Side-chain requirements for a nanobody against a Bacteroidia nucleotidyltransferase domain

A binder at this site must cover exposed hydrophobic side chains while finding partners for the charged groups and strand backbone beside them. The target is a polymerase beta nucleotidyltransferase domain-containing protein from Bacteroidia, possibly one domain of it. Nothing is measured here: all structures and effects on binding are model predictions.

Target sequence: MDQTTINQIIHHLKESLINSGIKVDSIALFGSALTGEMHDDSDIDIIVVSADFNGKDIFERAKLTMFPEIMTFRKFKLPMDILNMSPEEYNQMNQKLMFQTKIVA

Starting nanobody: QVQLQESGGGLVQAGGSLRLSCKASGITSRIYNMTWYRQAPGKERELVALIKSKFEIDTVDSVKGRFTISRDNVQNTVYLEMNNLKPEDTAVYYCNANTWTSFTDYWGQGTQVTVSS

Predicted structure:
Amino acid sequence: MDQTTINQIIHHLKESLINSGIKVDSIALFGSALTGEMHDDSDIDIIVVSADFNGKDIFERAKLTMFPEIMTFRKFKLPMDILNMSPEEYNQMNQKLMFQTKIVA
Amino acid sequence: QVQLQESGGGLVQAGGSLRLSCKASGITSRIYNMTWYRQAPGKERELVALIKSKFEIDTVDSVKGRFTISRDNVQNTVYLEMNNLKPEDTAVYYCNANTWTSFTDYWGQGTQVTVSS
């Protein structure tokens, strides 16, 4: 999968989130999508950072984001693994995940 | 048509363990998320555990450290491992799923878990 396709997915996801009323502070890539080690069955590993996730558990966040995430899948038909984090969680998590993320939107 | 079938419930002594399964059939794409709920007699249905991805897994505080949710994508099955069971865990347990191709959720019929003191 080339970088142009990943960029298109990320921009569509961001726009879909915004159209659903979610403020998007940033979107980051991690995992094989970042390292270039993607296989045909690999997920695109994505982090959505939003202050709208403050004070919400993962159930509440999934309800907020399910529609835009499914719409993105339906357009591109490529598997994604999307984590929804507050800005504070993202900053604290950097040391706890693979230590490598890249903000791309 | 997506159909969810719970199994693994039963009667167990306090301190015991059970493994619940939720098998999804009629799936044409990956499951977006799976959630376990439970409902005790006279109480509202309550959230127990969710699995959305390999990184978004959580359980509610009352079962944290005792219950573990996991998924087998090959068999389209989600498991709830319940350890150190207590009488207050007695309930009908329901699984719920959303898929990447549907905006509606799906419910299983429930499985009874009874924990005796």

Numbering is sequential along each chain and follows no antibody scheme. Every mutation is in the nanobody, and each mutant is built from and compared with the best design so far, the incumbent.

The first mutant, Tyr32Trp, Ser53Ala, Glu56Tyr and Ser102Ala, comes out far behind the starting design in the prediction. In that design, CDR1 Tyr32 hydrogen-bonds to target Glu69, while CDR2 Ser53 and Glu56 bond to target Asp81 and the Asn84 backbone. Ser102, in CDR3, only grazes target Ile70. Losing two hydroxyl bonds may matter, but the mutant cannot be placed reliably and the cause stays open.

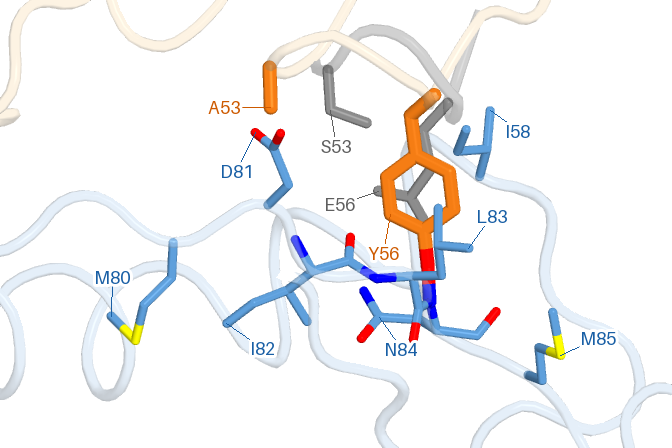
Glu56Tyr and Ser53Ala near target Ile58, Asp81, Leu83 and Asn84, with old side chains gray, new ones orange and target residues blue. Only one of the repeated predictions is pictured each time, with dashes for its possible hydrogen bonds; some don't hold up in repeat predictions, and the text doesn't count them.

Phe55Gly with Thr99Val ranks far worse, leaving the binding geometry uncertain. The Phe55 ring in CDR2 rests against target Phe30 and Leu83, whereas CDR3 Thr99 hardly reaches target Ile70. Glycine removes the ring entirely, the likelier source of the loss.

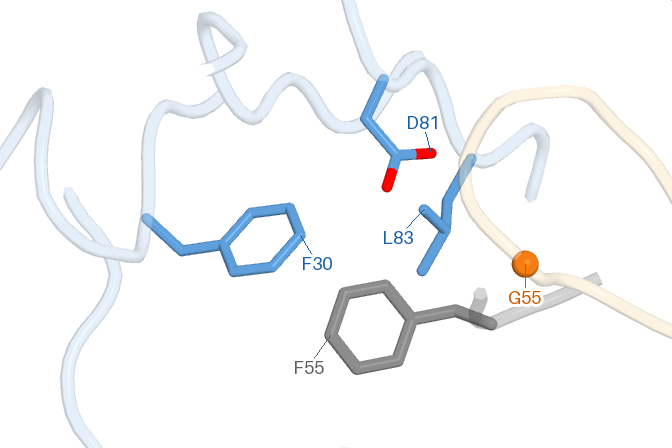
Phe55Gly, overlaid on the earlier design's pose, near target Phe30, Asp81 and Leu83.

Trp100Ile and Phe103Leu together give a large predicted loss. In the incumbent, Trp100 lies across target Glu69, Ile70, Phe73 and Met80, and Phe103 meets target Phe67, Ile70, Met71 and Arg74. No dependable complex emerges, perhaps because two smaller CDR3 side chains cannot cover this broad, largely nonpolar face.

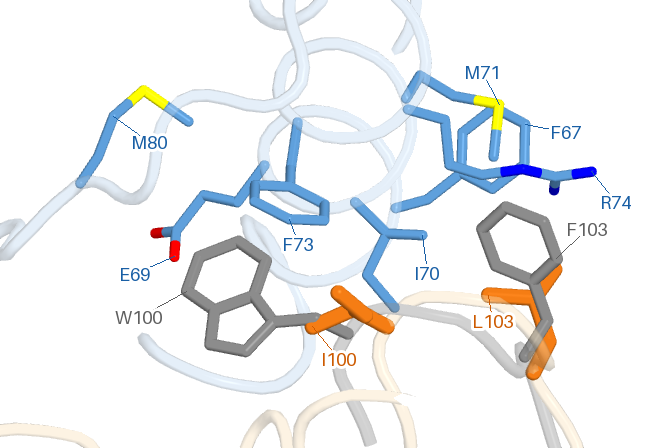
Trp100Ile and Phe103Leu near target Phe67, Ile70, Phe73 and Met80.

With Tyr32Lys and Phe55Val, the nanobody is expected to be a weaker binder. Lys32 replaces the hydrogen bond to target Glu69 with a salt bridge and reaches target Ile70, but gives up target Met66. Val55 still meets target Phe30 and Leu83, and CDR3 adds contacts with target Pro79 and Arg74. These gains apparently do not repay the surface lost with two aromatic rings.

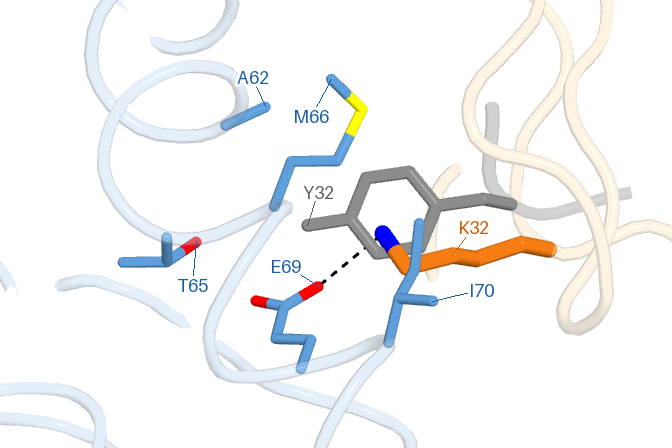
Tyr32Lys near target Met66, Glu69 and Ile70.

Asp58Gly with Asn98Tyr ranks better and becomes the incumbent. CDR2 Asp58 lay against target Ile58, which glycine only skims, and CDR3 Tyr98 takes over the contact with target Met66. Removing a charge from a nonpolar surface and setting a ring against methionine could both help, though their effects are not separated. Elsewhere, binder Tyr32 reaches target Ile70 and binder Glu56 gains a bond to target Asn84, while binder Lys52 loses its bond to the target Ile82 backbone.

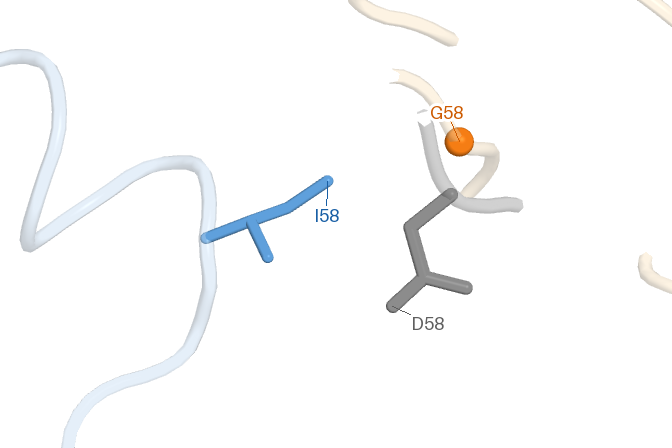
Asp58Gly beside target Ile58.

The combination Ser53Glu, Phe55Leu, Ile57Thr and Phe103Tyr falls far behind in the prediction, with no trustworthy placement. Binder Ser53 adjoins target Asp81, so glutamate could bring like charges together. Leu55 also offers target Phe30 no ring, and Tyr103 adds a hydroxyl to a mostly hydrophobic contact. Binder Ile57 is peripheral. No single cause can be assigned.

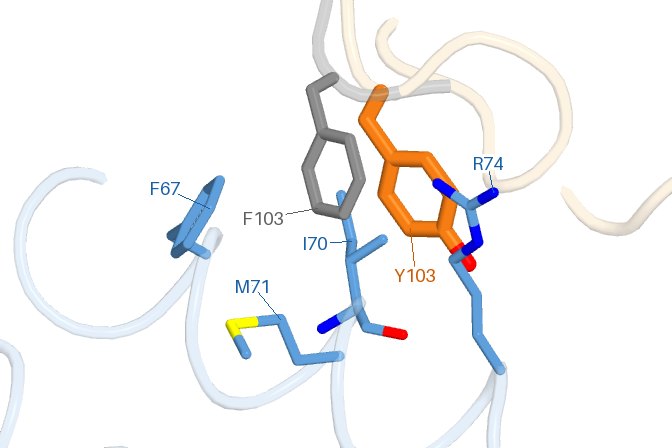
Phe103Tyr, overlaid on the earlier design's pose, near target Phe67, Ile70, Met71 and Arg74.

For Phe55Arg with Thr99His, the predicted loss is large and the orientation unresolved. Arginine puts a charge where the binder's ring met target Phe30 and Leu83, and histidine enlarges a residue at the edge of target Ile70. The result fits a preference for phenylalanine at 55, although position 99 may contribute.

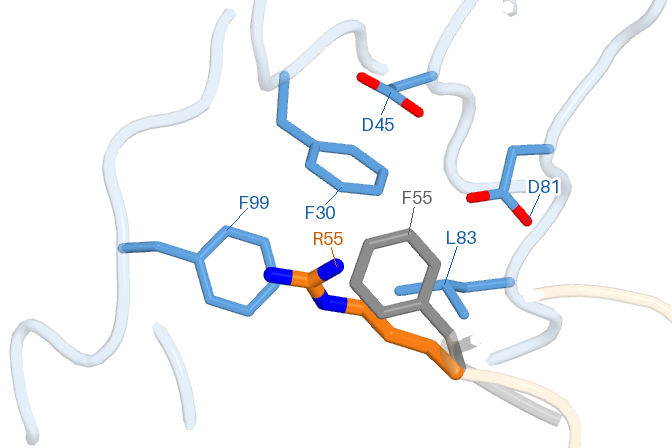
Phe55Arg near target Phe30, Asp45, Asp81 and Leu83.

Phe103Leu with Thr104Glu ranks about level with the incumbent and is not retained. Leu103 keeps target Phe67, Ile70 and Met71 and lets go of Arg74, while neither residue at binder position 104 makes a lasting contact. An aliphatic side chain thus seems sufficient at 103, which points to Trp100Ile as the probable problem in the earlier CDR3 pair.

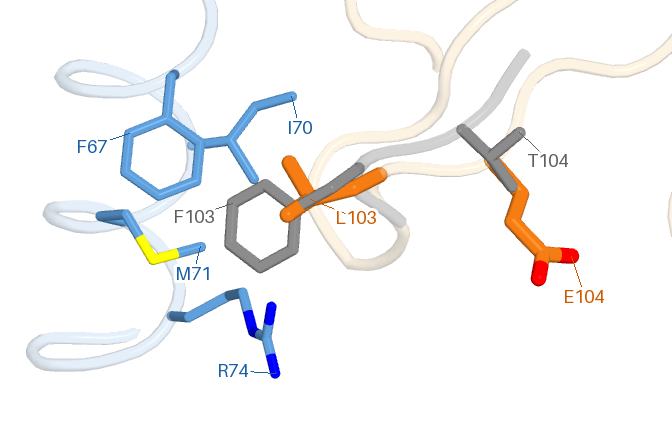
Phe103Leu and Thr104Glu, with target Phe67, Ile70, Met71 and Arg74.

Lys52Ser with Ser102Pro is expected to be a much weaker binder, and the model settles on no arrangement. In the incumbent, CDR2 Lys52 forms a salt bridge with target Glu69 and a hydrogen bond with target Thr65. Serine has neither its charge nor its reach, and proline may separately distort CDR3.

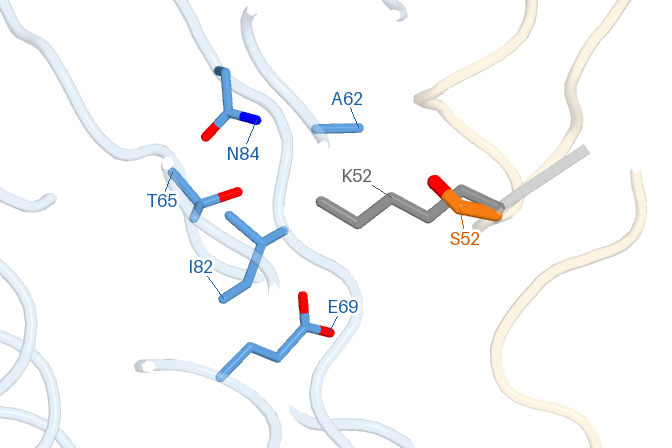
Lys52Ser near target Thr65, Glu69 and Ile82.

Leu50Arg, Lys54Arg, Gly58Ile and Ser102Ile together rank far worse. CDR2 Leu50 covers target Phe59, with binder Gly58 close by, so a charge and added bulk may disrupt that patch. Arg54 keeps the charge that paired with target Asp45, and Ile102 enlarges a marginal residue. Without a credible complex, these explanations remain conjecture.

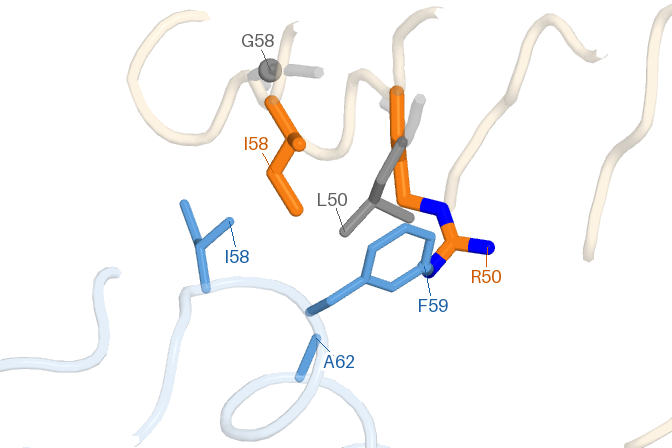
Leu50Arg and Gly58Ile near target Ile58, Phe59 and Ala62.

Arg30Ser, Lys52Asn, Ser53Val and Tyr98Arg bring a large predicted loss and no well-defined complex. The first two remove the groups that form salt bridges with target Asp43 and Glu69. The others place a nonpolar branch beside target Asp81 and a charge beside target Met66. Any of these mismatches could contribute.

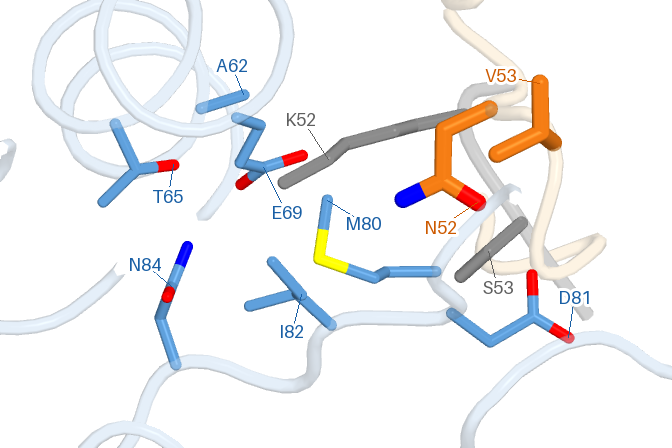
Lys52Asn and Ser53Val, overlaid on the earlier design's pose, near target Thr65, Glu69 and Asp81.

Ile57Met, Thr101Ser, Phe103Leu and Thr104Glu come out ahead in the prediction, and all four are carried forward. Leu103 contacts target Phe67 and Ile70, and Glu104 has no stable partner. Because that pair was neutral alone, the gain presumably involves Met57 or Ser101, yet these only brush target Ile58 and Arg74, respectively. Binder Lys52 regains the target Ile82 backbone as binder Glu56 loses one bond to target Asn84. The contacts do not clearly explain the gain.

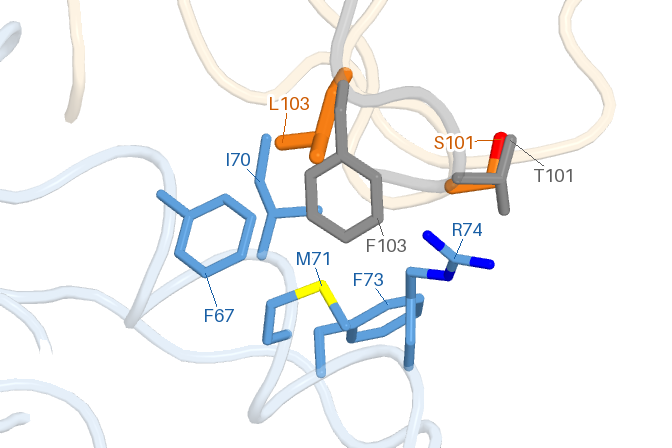
Phe103Leu and Thr101Ser near target Phe67, Ile70, Phe73 and Arg74.

Ser53Phe with Glu56Gln ranks far worse. Phe53 presses against target Asp81 and Ile82, where serine sat lightly. Gln56 contacts target Ile58 and Leu83 but lacks glutamate's bond to the target Asn84 backbone, and binder Lys52 trades the target Ile82 backbone for Thr65. The added packing seems a poor exchange for hydrogen bonds along the strand.

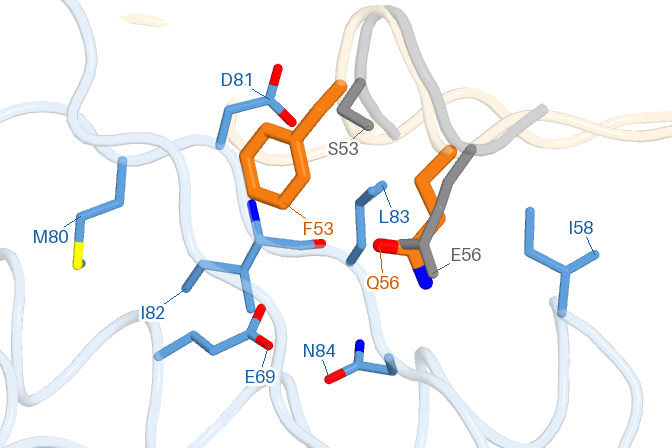
Glu56Gln and Ser53Phe near target Ile58, Asp81, Ile82, Leu83 and Asn84.

Lys54Arg with Glu56Tyr yields a predicted gain and takes over as incumbent. Lys54 only grazed target Asp81 and Arg54 has no persistent contact, so tyrosine is the likelier contributor. Where glutamate met target Leu83 and the Asn84 backbone, Tyr56 fits among target Ile58, Ala62, Leu83 and Asn84, hydrogen-bonding to Asn84 and the backbones of Ile58 and Ala62. Its ring and hydroxyl suit this mixed surface. Both mutations appeared in earlier losing mutants, where their companions or the different background may have been responsible.

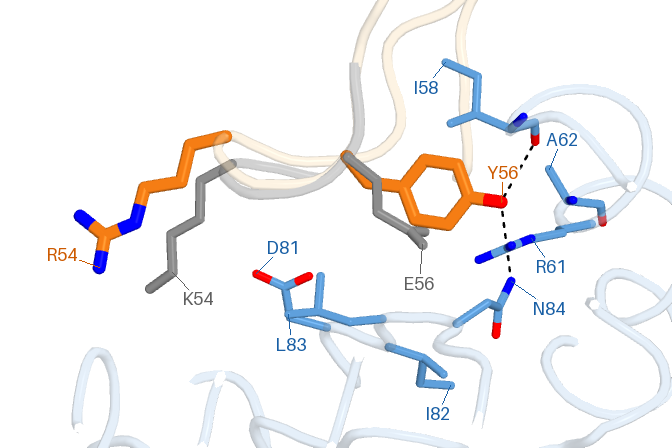
Glu56Tyr and Lys54Arg, with target Ile58, Ala62, Asp81, Leu83 and Asn84.

Lys52His with Tyr98Phe comes out far behind in the prediction. His52 hydrogen-bonds to target Glu69, but the salt bridge and the bond to the target Ile82 backbone are gone. Phe98 still meets target Met66. The contacts implicate the shorter, largely neutral histidine, although the missing hydroxyl at 98 may also count.

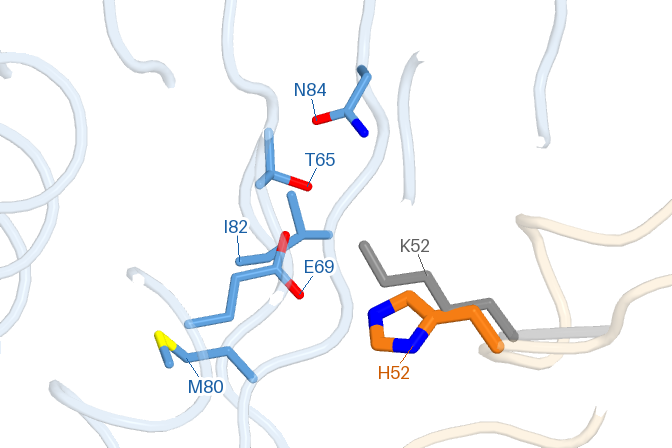
Lys52His near target Thr65, Glu69 and Ile82.

Lys52Gln with Thr59Gln is expected to be a weaker binder. Gln52 likewise keeps only a hydrogen bond to target Glu69, and CDR2 position 59 remains at the fringe of target Phe59. Binder Tyr56 also loses its contact with target Ala62 and its bond to the target Ile58 backbone, suggesting that the lysine helps seat the whole loop.

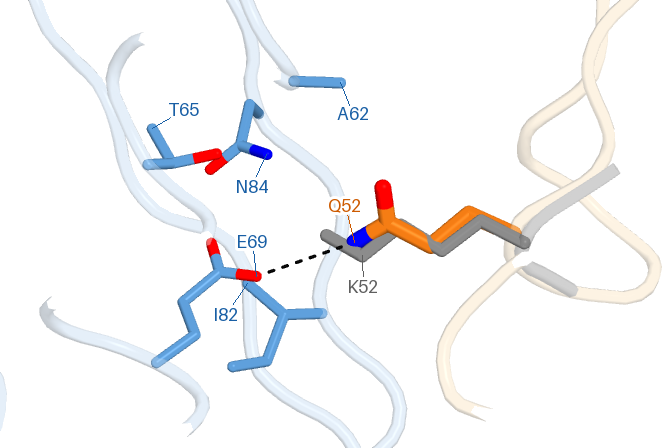
Lys52Gln near target Ala62, Glu69, Ile82 and Asn84.

Arg30Leu, Lys52Ser, Gly58Glu and Tyr98Phe rank far worse, with no convincing placement on the target. The binder loses the charges that paired with target Asp43 and Glu69, regains a carboxylate near target Ile58 and Phe59, and drops the hydroxyl from the ring against target Met66. The loss fits the earlier patterns without isolating any of them.

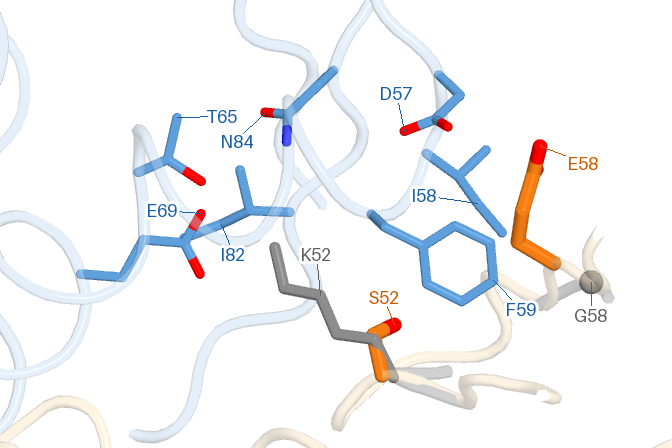
Lys52Ser and Gly58Glu, overlaid on the earlier design's pose, near target Ile58, Phe59, Glu69 and Ile82.

The best design carries Lys54Arg, Glu56Tyr, Ile57Met, Asp58Gly, Asn98Tyr, Thr101Ser, Phe103Leu and Thr104Glu. It ranks far better than the starting nanobody, and its interface is predicted with confidence.

Final nanobody: QVQLQESGGGLVQAGGSLRLSCKASGITSRIYNMTWYRQAPGKERELVALIKSRFYMGTVDSVKGRFTISRDNVQNTVYLEMNNLKPEDTAVYYCNAYTWSSLEDYWGQGTQVTVSS

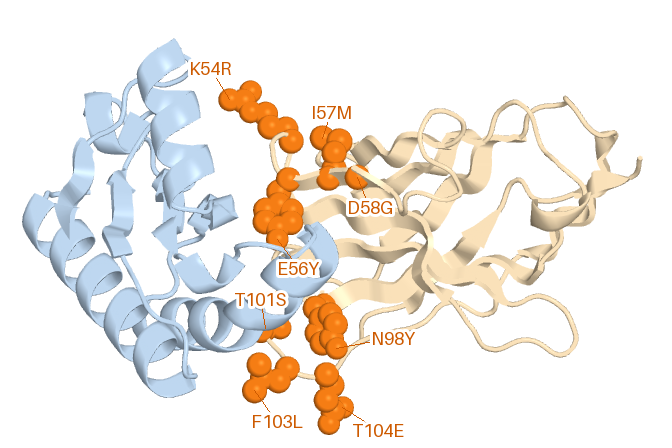
The whole final complex, with the target pale blue, the binder pale orange and side chains that differ from the start as orange spheres.

Since mutations were always tested in groups, preferences at individual positions are inferences. The predictions favor a long, positive side chain at binder position 52, where lysine links target Glu69 and the Ile82 backbone and every mutant replacing it ranks worse. They also favor keeping binder Arg30 opposite target Asp43 and a small polar Ser53 beside target Asp81.

Aromatic binder residues carry much of the remaining interface: Tyr32 at target Met66, Glu69 and Ile70, Phe55 at target Phe30 and Leu83, Tyr56 between target Ile58 and Asn84, Tyr98 at target Met66, and Trp100 across target Ile70, Phe73 and Met80. Aliphatic residues appear sufficient at binder positions 47, 50 and 60, against target Phe59, and at 103, against target Phe67 and Ile70. The predictions argue against removing the salt bridges, shrinking the rings at 55 and 100, enlarging positions 53 and 58, or placing charges against the hydrophobic patches.